# Antibody substitutions against a cyanobacterial sugar ABC transporter permease

The target was a sugar ABC transporter permease, or possibly one domain of it, from an unclassified member of the Cyanobacteriota.

Target sequence: MKVTISLNDPDLSDEALQRYVEALVPQVKEVDGVEDATLVPFNQALAVAGMTPKSVGGFLIGAMQAEVNFENIGKLWNFLKDRLANKSLEAAFEAPDGRKFTGKANNQEDFEFLMQQAEEFFKA

Its site was a helical face, mixing charged and nonpolar side chains, together with neighbouring loops. The binder was an antibody Fv, numbered here sequentially along each chain.

Starting design: VH: QVQLVQSGAELKKPGASVKLSCKASGYTFTKYIISWVKQATGQGLEWIGEIIPALDDTYYNEKFKGRATLTADKSTSTAYMELRSLRSEDSAVYFCARMGKPTAMDIWGTGTTVTVSS VL: DIQMTQSPSSLSASVGDRVTITCKASDHIYDYLAWYQQKPGQAPRLLISGGNKLHTGVPSRFSGSGTGKDYTLTISSLQPEDFATYYCQQLYGISVTFGGGTKVEIK

The predicted pose of the binder on its target:
């Protein structure tokens, strides 16, 4: 499963937000059950409602992408939740069969609800 | 006008500490990264580290970890760099710079000369 | 850390010459590259961001090119005020690194 997260923080410049995300990517790679994590290539940017396409070096600003089994996505979120505190986000999930689910979250409670809805969407 | 104003020259003895200031004006201080860069006389540029004031997040060049401390005062829009256990090799001009462009330091301070001599 | 190898370390040229300065990164930096000009006794000045984006107020005789690991700053027609040292800088790695500098002297 591919998970794409796009962060927004009105208290940060694009540069500060991008440096923050760049520092997270190698840490996400080390989360149990995550097979890979990268910045999001601009030419592979997901069509998520409300995403604003800005790029540097061919990468979407404020975004990261992880390859993870759905069974392990809870471990990814447990790692990220405190590190994403007070940031809003948009998330896109793409199953190997091409089914897609997207949503927005403005805090940790919204994010846990988004996770729950994603799980129900991908049941089978 | 966007500018970074740095504190005046410092003369120190080996083993002392120095705390340099970098006051921002003309923009929202907390939104942007402040980086610190060292330049010894006749030498190139060396990155010390950076701070994201809104998050109080810091990242350091490994060479300076344990000796450099970066802080920011959001109420005065001022970034600080403290360098401890000074040696003669620390004699340099120290710049602060804002990262206001992707991949670039777009506004630089005037620099503070630190001289470490016995 | 990503190392930046800048060349040449110095050069001499005449007014009107085309000047080329190169930087090679030890790993791919994906256009996370800036070029700076520094005159004696002054702070560096941003010329180019993102590998090829001309900074506001910089004369159009300056241009940046390259991708991946290999980047070039070009001055299409050297002027007397272009006497300076030039630095490249990468920001893709967690640590920021600069090239060693290129001193441009005018004959």
């Amino acid at each position: 499963m591919k998970v794409t997260i796009s962060l927004n923080d009105p208290d940060l410049s694009d540069e500060a937000l991008q440096r923050y995300v760049e520092a997270l990517v190698p840490q996400v790679k080390e989360v149990d059950g995550v097979e890979d994590a990268t910045l999001v290539p601009f030419n592979q940017a997901l069509a998520v409602a409300g995403m604003t396409p800005k790029s540097v070096g061919g990468f979407l600003i404020g975004a990261m992408q992880a390859e993870v089994n759905f069974e392990n996505i809870g471990k990814l979120w447990n790692f990220l939740k405190d590190r994403l505190a007070n940031k809003s986000l948009e998330a896109a999930f793409e199953a190997p069969d091409g089914r897609k689910f997207t949503g927005k979250a403005n805090n940790q409670e919204d994010f846990e609800f988004l996770m729950q809805q994603a799980e129900e969407f991908f049941k089978a | 006008q966007v500018q970074l104003v740095q504190s005046g020259a410092e003369l120190k003895k080996p083993g002392a500490s120095v705390k340099l200031s970098c006051k921002a004006s003309g923009y929202t201080f907390t939104k942007y990264i402040i980086s610190w860069v060292k330049q010894a006389t006749g030498q190139g540029l060396e990155w010390i580290g950076e701070i994201i004031p809104a998050l109080d997040d810091t990242y350091y060049n490994e060479k300076f970890k344990g000796r450099a401390t970066l802080t920011a005062d959001k109420s005065t829009s001022t970034a600080y760099m403290e360098l401890r256990s000074l040696r003669s090799e620390d004699s340099a001009v120290y710049f602060c710079a804002r990262m206001g462009k992707p991949t670039a330091m777009d506004i630089w301070g005037t620099g503070t000369t630190v001289t470490v001599s016995s | 850390d990503i190392q930046m190898t800048q060349s040449p370390s110095s050069l001499s040229a005449s007014v009107g010459d085309r000047v080329t300065i190169t930087c090679k990164a030890s790993d791919h930096i994906y256009d996370y590259l800036a070029w700076y000009q520094q005159k004696p006794g002054q702070a560096p000045r941003l010329l180019i961001s993102g590998g090829n984006k001309l900074h506001t107020g910089v004369p159009s005789r300056f241009s940046g090119s390259g991708t991946g690991k290999d980047y070039t700053l070009t001055i299409s027609s050297l002027q007397p005020e272009d006497f300076a040292t030039y630095y490249c800088q990468q920001l893709y790695g967690i640590s920021v690194t600069f090239g060693g500098g290129t001193k441009v002297e005018i004959k």

At the outset, target Arg19 formed a salt bridge with heavy-chain Glu50 and hydrogen bonds with the backbone of light-chain Gly93 and Ile94. Every structure and outcome here came from computer prediction, with no laboratory measurement. Each mutant was built from and compared with the working design, the best so far.

## 1. Heavy-chain Lys31His

The predicted effect of Lys31His was strongly negative. In CDR-H1, the lysine had rested against target Asp11 and made backbone hydrogen bonds with target Ser13. The mutant could not be placed reliably. A short, rigid ring may have suited this acidic loop less well than a flexible, positive side chain.

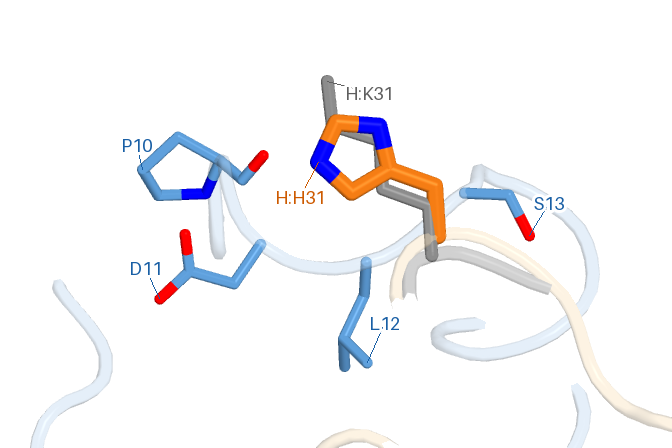
Heavy-chain Lys31His is overlaid on the earlier design's pose near target Asp11 and Ser13, with the old side chain gray, the new one orange and target residues blue. The close-ups each come from a single predicted structure, whose polar contacts are dashed; only those that persist from model to model count as bonds in the text.

## 2. Heavy-chain Leu55Ile

Leu55Ile had a negative predicted effect. The CDR-H2 leucine had nestled against target Leu12 and Tyr20, whereas the mutant's position was uncertain. Isoleucine is similarly hydrophobic but branches nearer the backbone, so shape probably mattered.

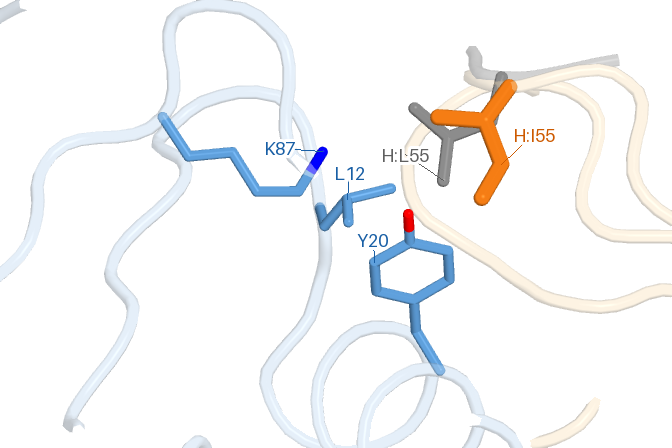
Heavy-chain Leu55Ile is shown with target Leu12, Tyr20 and Lys87.

## 3. Heavy-chain Ile33Val and Lys101His

Together, Ile33Val and Lys101His had a positive predicted effect, and this mutant became the working design. The smaller valine in CDR-H1 still met target Ala16 and Arg19, while the CDR-H3 histidine, like the lysine, only grazed target Glu15. Heavy-chain Met99 gained contact with target Arg19. The fit around that arginine may have improved, but neither substitution was tested alone.

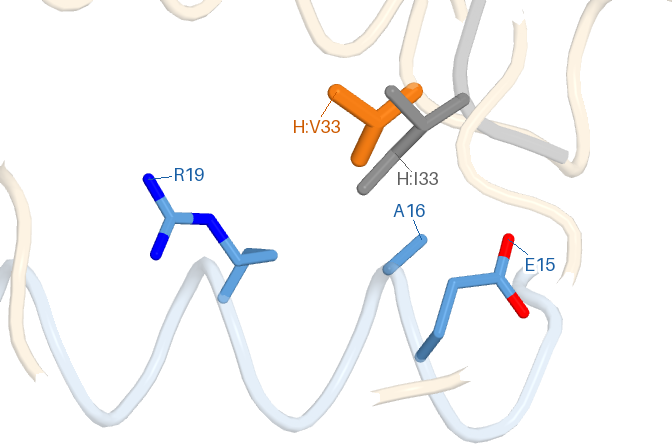
Heavy-chain Ile33Val is shown with target Glu15, Ala16 and Arg19.

## 4. Heavy-chain Ile52Val and light-chain Tyr30His

For Ile52Val with Tyr30His, the predicted effect was strongly negative. Shortening the CDR-H2 isoleucine removed its contact with target Tyr20, leaving only glancing approaches to target Leu12 and Ala16. The CDR-L1 histidine kept the tyrosine's contact with target Phe59. Lost hydrophobic packing was a plausible cause, although the pairing left that unproven.

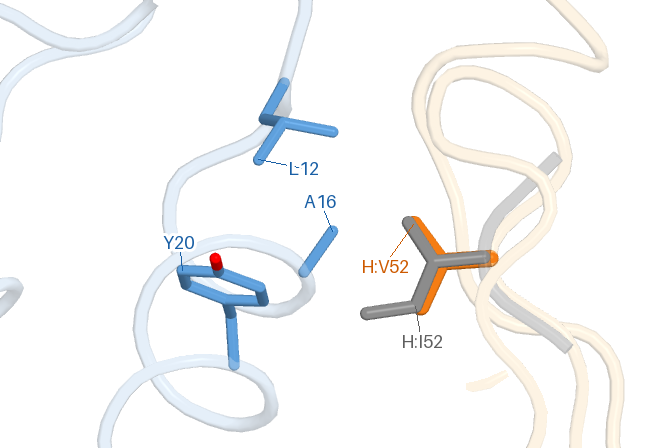
Heavy-chain Ile52Val is shown with target Leu12, Ala16 and Tyr20.

## 5. Heavy-chain Lys31His and light-chain Asp31Tyr

Combining Lys31His with Asp31Tyr produced a large negative predicted effect. The lysine had engaged target Asp11 and Ser13, while the CDR-L1 aspartate had merely skimmed target Gly57. No dependable arrangement emerged. Since the histidine alone had done similar damage, little could be learned about the tyrosine.

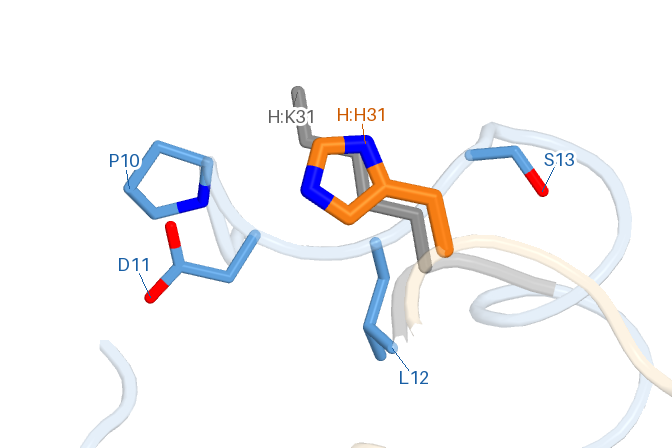
Heavy-chain Lys31His is shown with target Pro10, Asp11, Leu12 and Ser13.

## 6. Light-chain Tyr32Arg and Gly93Tyr

Tyr32Arg with Gly93Tyr was roughly neutral in the prediction and was not kept. The CDR-L1 tyrosine had hydrogen-bonded to target Gln18 and Glu22 and leaned on target Val56. Arginine instead formed a salt bridge with Glu22 and bonded to the Val56 backbone.

The new CDR-L3 tyrosine retained the backbone bond to target Arg19, added one to target Glu22, and lay against target Glu22, Val25 and Leu39. However, light-chain Leu91 lost its backbone bond to Arg19, so gains and losses may have cancelled.

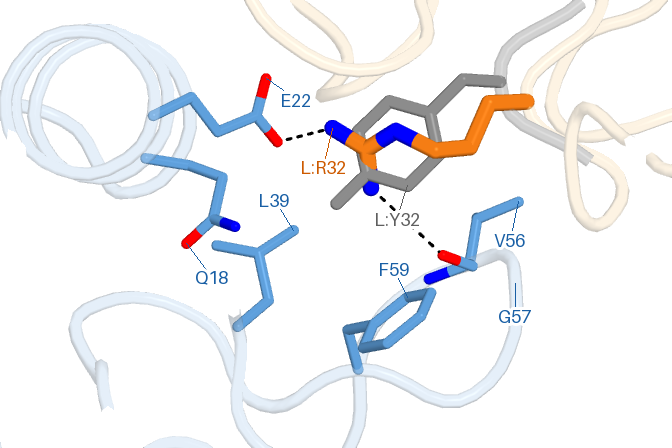
Light-chain Tyr32Arg is shown with target Gln18, Glu22 and Val56.

## 7. Light-chain Asp31Ala and Tyr92Phe

The prediction for Asp31Ala with Tyr92Phe was negative. Alanine lost the aspartate's faint contact with target Gly57, while the CDR-L3 phenylalanine still met target Leu39. Light-chain Tyr32 exchanged its hydrogen bond to target Gln18 for one to the target Val56 backbone. These small shifts did not clearly explain the decline.

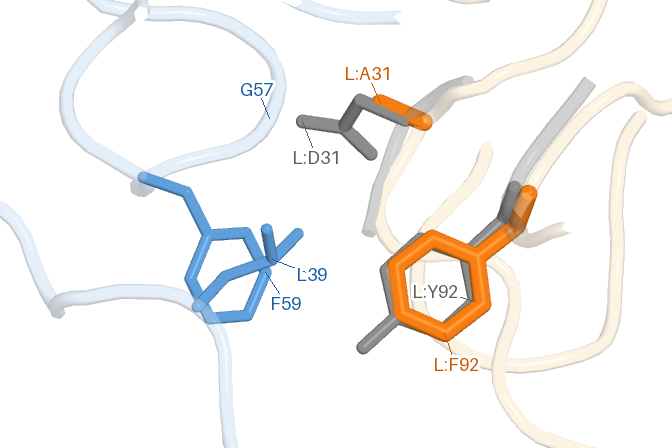
Light-chain Tyr92Phe and Asp31Ala are shown with target Leu39, Gly57 and Phe59.

## 8. Heavy-chain Thr30Asn and Tyr32Leu

A strongly negative predicted effect followed Thr30Asn with Tyr32Leu. The threonine had brushed target Asp11 and Leu12, and the tyrosine had rested on target Ser13. The mutant's placement was unreliable. Either substitution could have disturbed how CDR-H1 sat against this loop.

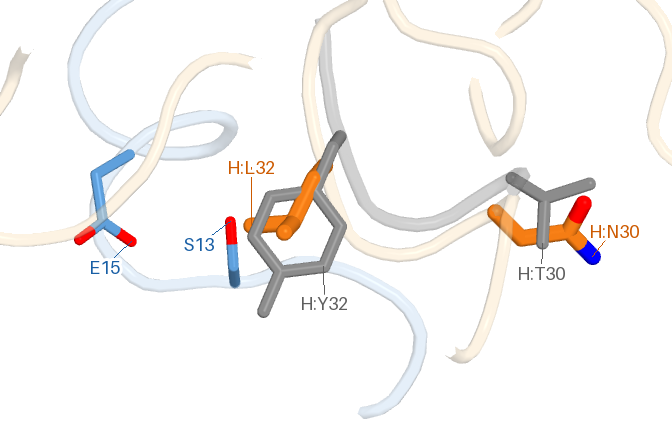
Heavy-chain Tyr32Leu and Thr30Asn are shown with target Ser13 and Glu15.

## 9. Heavy-chain Asp57Glu

The predicted effect of Asp57Glu was positive, and the substitution joined the working design. The CDR-H2 aspartate had scarcely reached target Tyr20. Glutamate lay against target Tyr20 and Lys87 and formed salt bridges with target Arg83 and Lys87. Its extra methylene apparently brought the negative charge within reach of this basic patch. Light-chain Tyr32 also gained a bond to the target Val56 backbone.

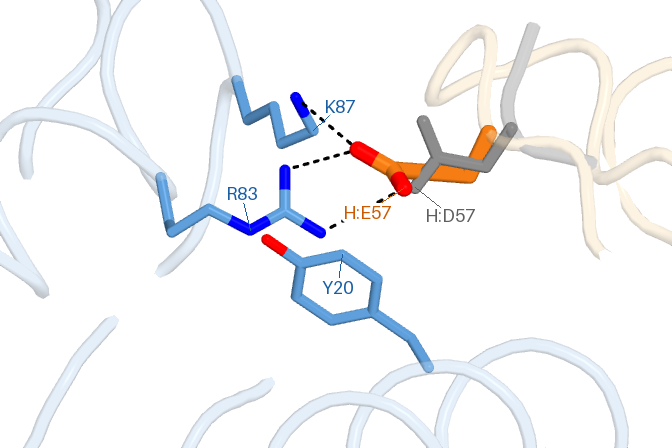
Heavy-chain Asp57Glu is shown with target Tyr20, Arg83 and Lys87.

## 10. Heavy-chain Glu57Thr

Glu57Thr was negative in its predicted effect. Short, uncharged threonine gave up the salt bridges and had no lasting contact with the target, while light-chain Tyr92 shifted from target Leu39 to Phe59. Together with the aspartate result, this suggested that the position needed reach, probably combined with negative charge.

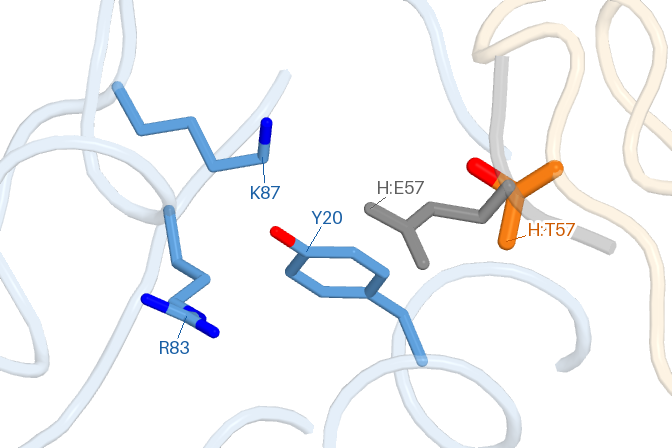
Heavy-chain Glu57Thr is shown with target Tyr20, Arg83 and Lys87.

## 11. Heavy-chain Tyr32Trp and light-chain Tyr92Asn

Tyr32Trp with Tyr92Asn left the prediction about unchanged, and the working design stood. Tryptophan preserved the contact with target Ser13, but asparagine let go of target Leu39. Heavy-chain Ile52 and light-chain Ile94 gained packing against target Arg19, while light-chain Leu91 lost it. The Leu39 contact seemed dispensable, at least in this combination.

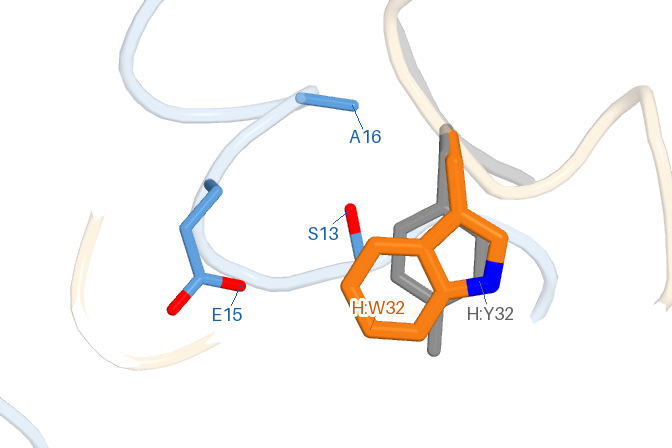
Heavy-chain Tyr32Trp is shown with target Ser13, Glu15 and Ala16.

## 12. Heavy-chain Leu55Ala

With Leu55Ala, the predicted effect was negative. Leucine had touched target Leu12, Tyr20 and Lys87, whereas alanine only skimmed Leu12. Heavy-chain Glu57 also lost its salt bridge to target Lys87, although heavy-chain Lys31 gained a bond to the target Pro10 backbone. Considering the isoleucine mutant too, this patch appeared to need both the size and the shape of leucine.

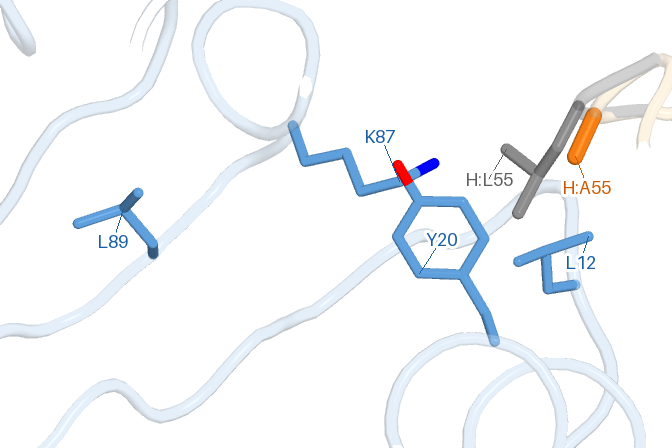
Heavy-chain Leu55Ala is shown with target Leu12, Tyr20, Lys87 and Leu89.

## 13. Light-chain Tyr30Asp

Tyr30Asp made little predicted difference and was set aside. Tyrosine had packed against target Phe59, while aspartate only grazed target Gly57 and Phe59. Light-chain Tyr32, Leu91 and Tyr92 lost contacts, but light-chain Ile94 picked up target Arg19 and Glu22. An aromatic ring seemed optional here, which cast further suspicion on heavy-chain Ile52Val in mutant 4.

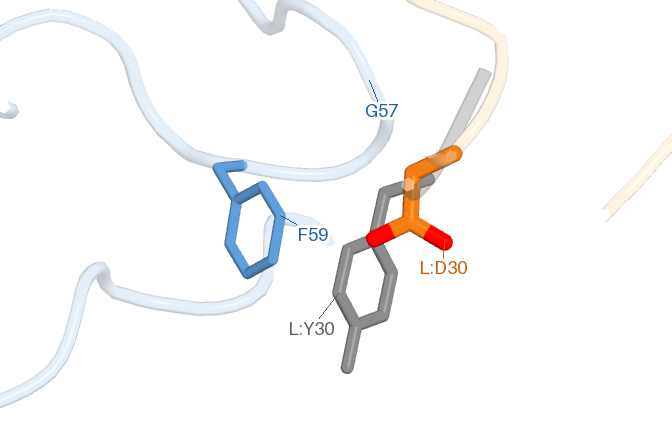
Light-chain Tyr30Asp is shown with target Gly57 and Phe59.

## 14. Heavy-chain Pro102Leu and light-chain Asp31Asn

Pro102Leu and Asp31Asn jointly had a negative predicted effect. The CDR-H3 proline's packing against target Glu15 and Val56 gave way to a backbone hydrogen bond with Glu15. Asparagine came marginally into contact with target Gly57, and light-chain Tyr32 lost its bond to target Gln18. Proline may have helped shape the loop, but its role was not isolated.

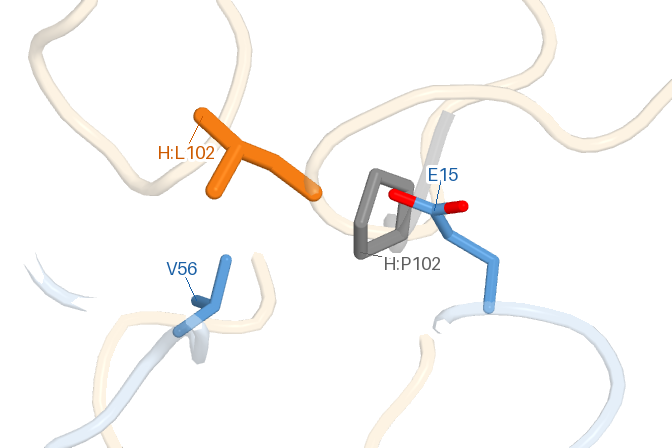
Heavy-chain Pro102Leu is shown with target Glu15 and Val56.

## 15. Heavy-chain Met99Ile and light-chain Val96Phe

Met99Ile with Val96Phe gave a positive predicted effect, and both were carried forward. In CDR-H3, isoleucine gave up methionine's contact with target Arg19 and only brushed target Glu15. In CDR-L3, phenylalanine lay against Arg19, which valine had hardly reached.

Heavy-chain Glu50, Ile52 and Tyr59 also gained packing against that arginine, while heavy-chain Val33 and light-chain Leu91 lost it. Light-chain Tyr32 again lost its bond to target Gln18. An aromatic face can suit arginine's flat, charged group, but the benefit could only be assigned to the pair.

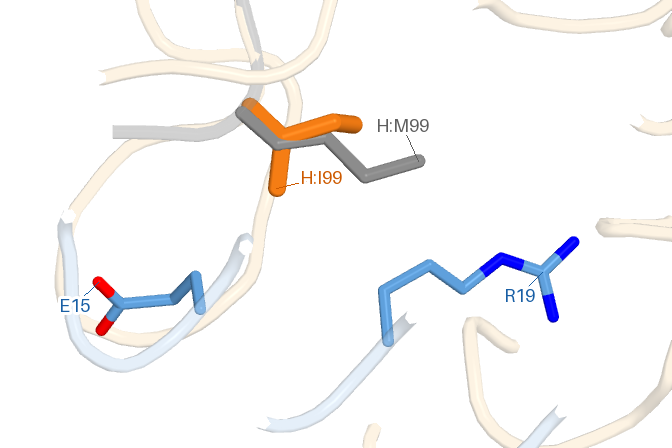
Heavy-chain Met99Ile is shown with target Glu15 and Arg19.

## The resulting design

The best design was mutant 15, carrying heavy-chain Ile33Val, Asp57Glu, Met99Ile and Lys101His with light-chain Val96Phe. Its predicted gain over the start was large, though confidence in the modelled interface was moderate.

Final design: VH: QVQLVQSGAELKKPGASVKLSCKASGYTFTKYVISWVKQATGQGLEWIGEIIPALDETYYNEKFKGRATLTADKSTSTAYMELRSLRSEDSAVYFCARIGHPTAMDIWGTGTTVTVSS VL: DIQMTQSPSSLSASVGDRVTITCKASDHIYDYLAWYQQKPGQAPRLLISGGNKLHTGVPSRFSGSGTGKDYTLTISSLQPEDFATYYCQQLYGISFTFGGGTKVEIK

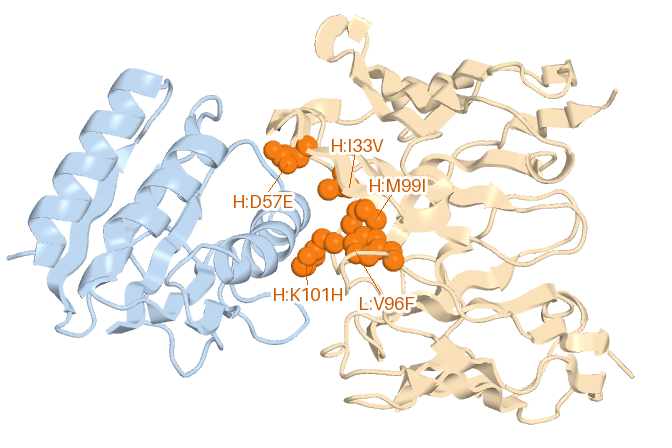
The final complex is shown with the target pale blue, the binder pale orange and the substituted side chains as orange spheres.

## What the predictions favored

The predictions favored enclosing target Arg19 with an acid at heavy-chain 50, backbone hydrogen bonds from light-chain 93 and 94, and nonpolar or aromatic neighbours such as light-chain Phe96. Around target Leu12 and Tyr20, they favored heavy-chain Leu55 and probably Ile52. Heavy-chain Glu57 had the length and charge to pair with target Lys87. At the target Ser13 loop, they favored heavy-chain Lys31, perhaps with an aromatic residue beside it.

Light-chain 30 appeared tolerant, and extra contacts did not guarantee a gain. The substitutions to avoid were histidine at heavy-chain 31, isoleucine or alanine at heavy-chain 55, and short side chains at heavy-chain 57. On weaker evidence from paired mutants, shortening heavy-chain Ile52 or replacing heavy-chain Pro102 also looked unfavorable.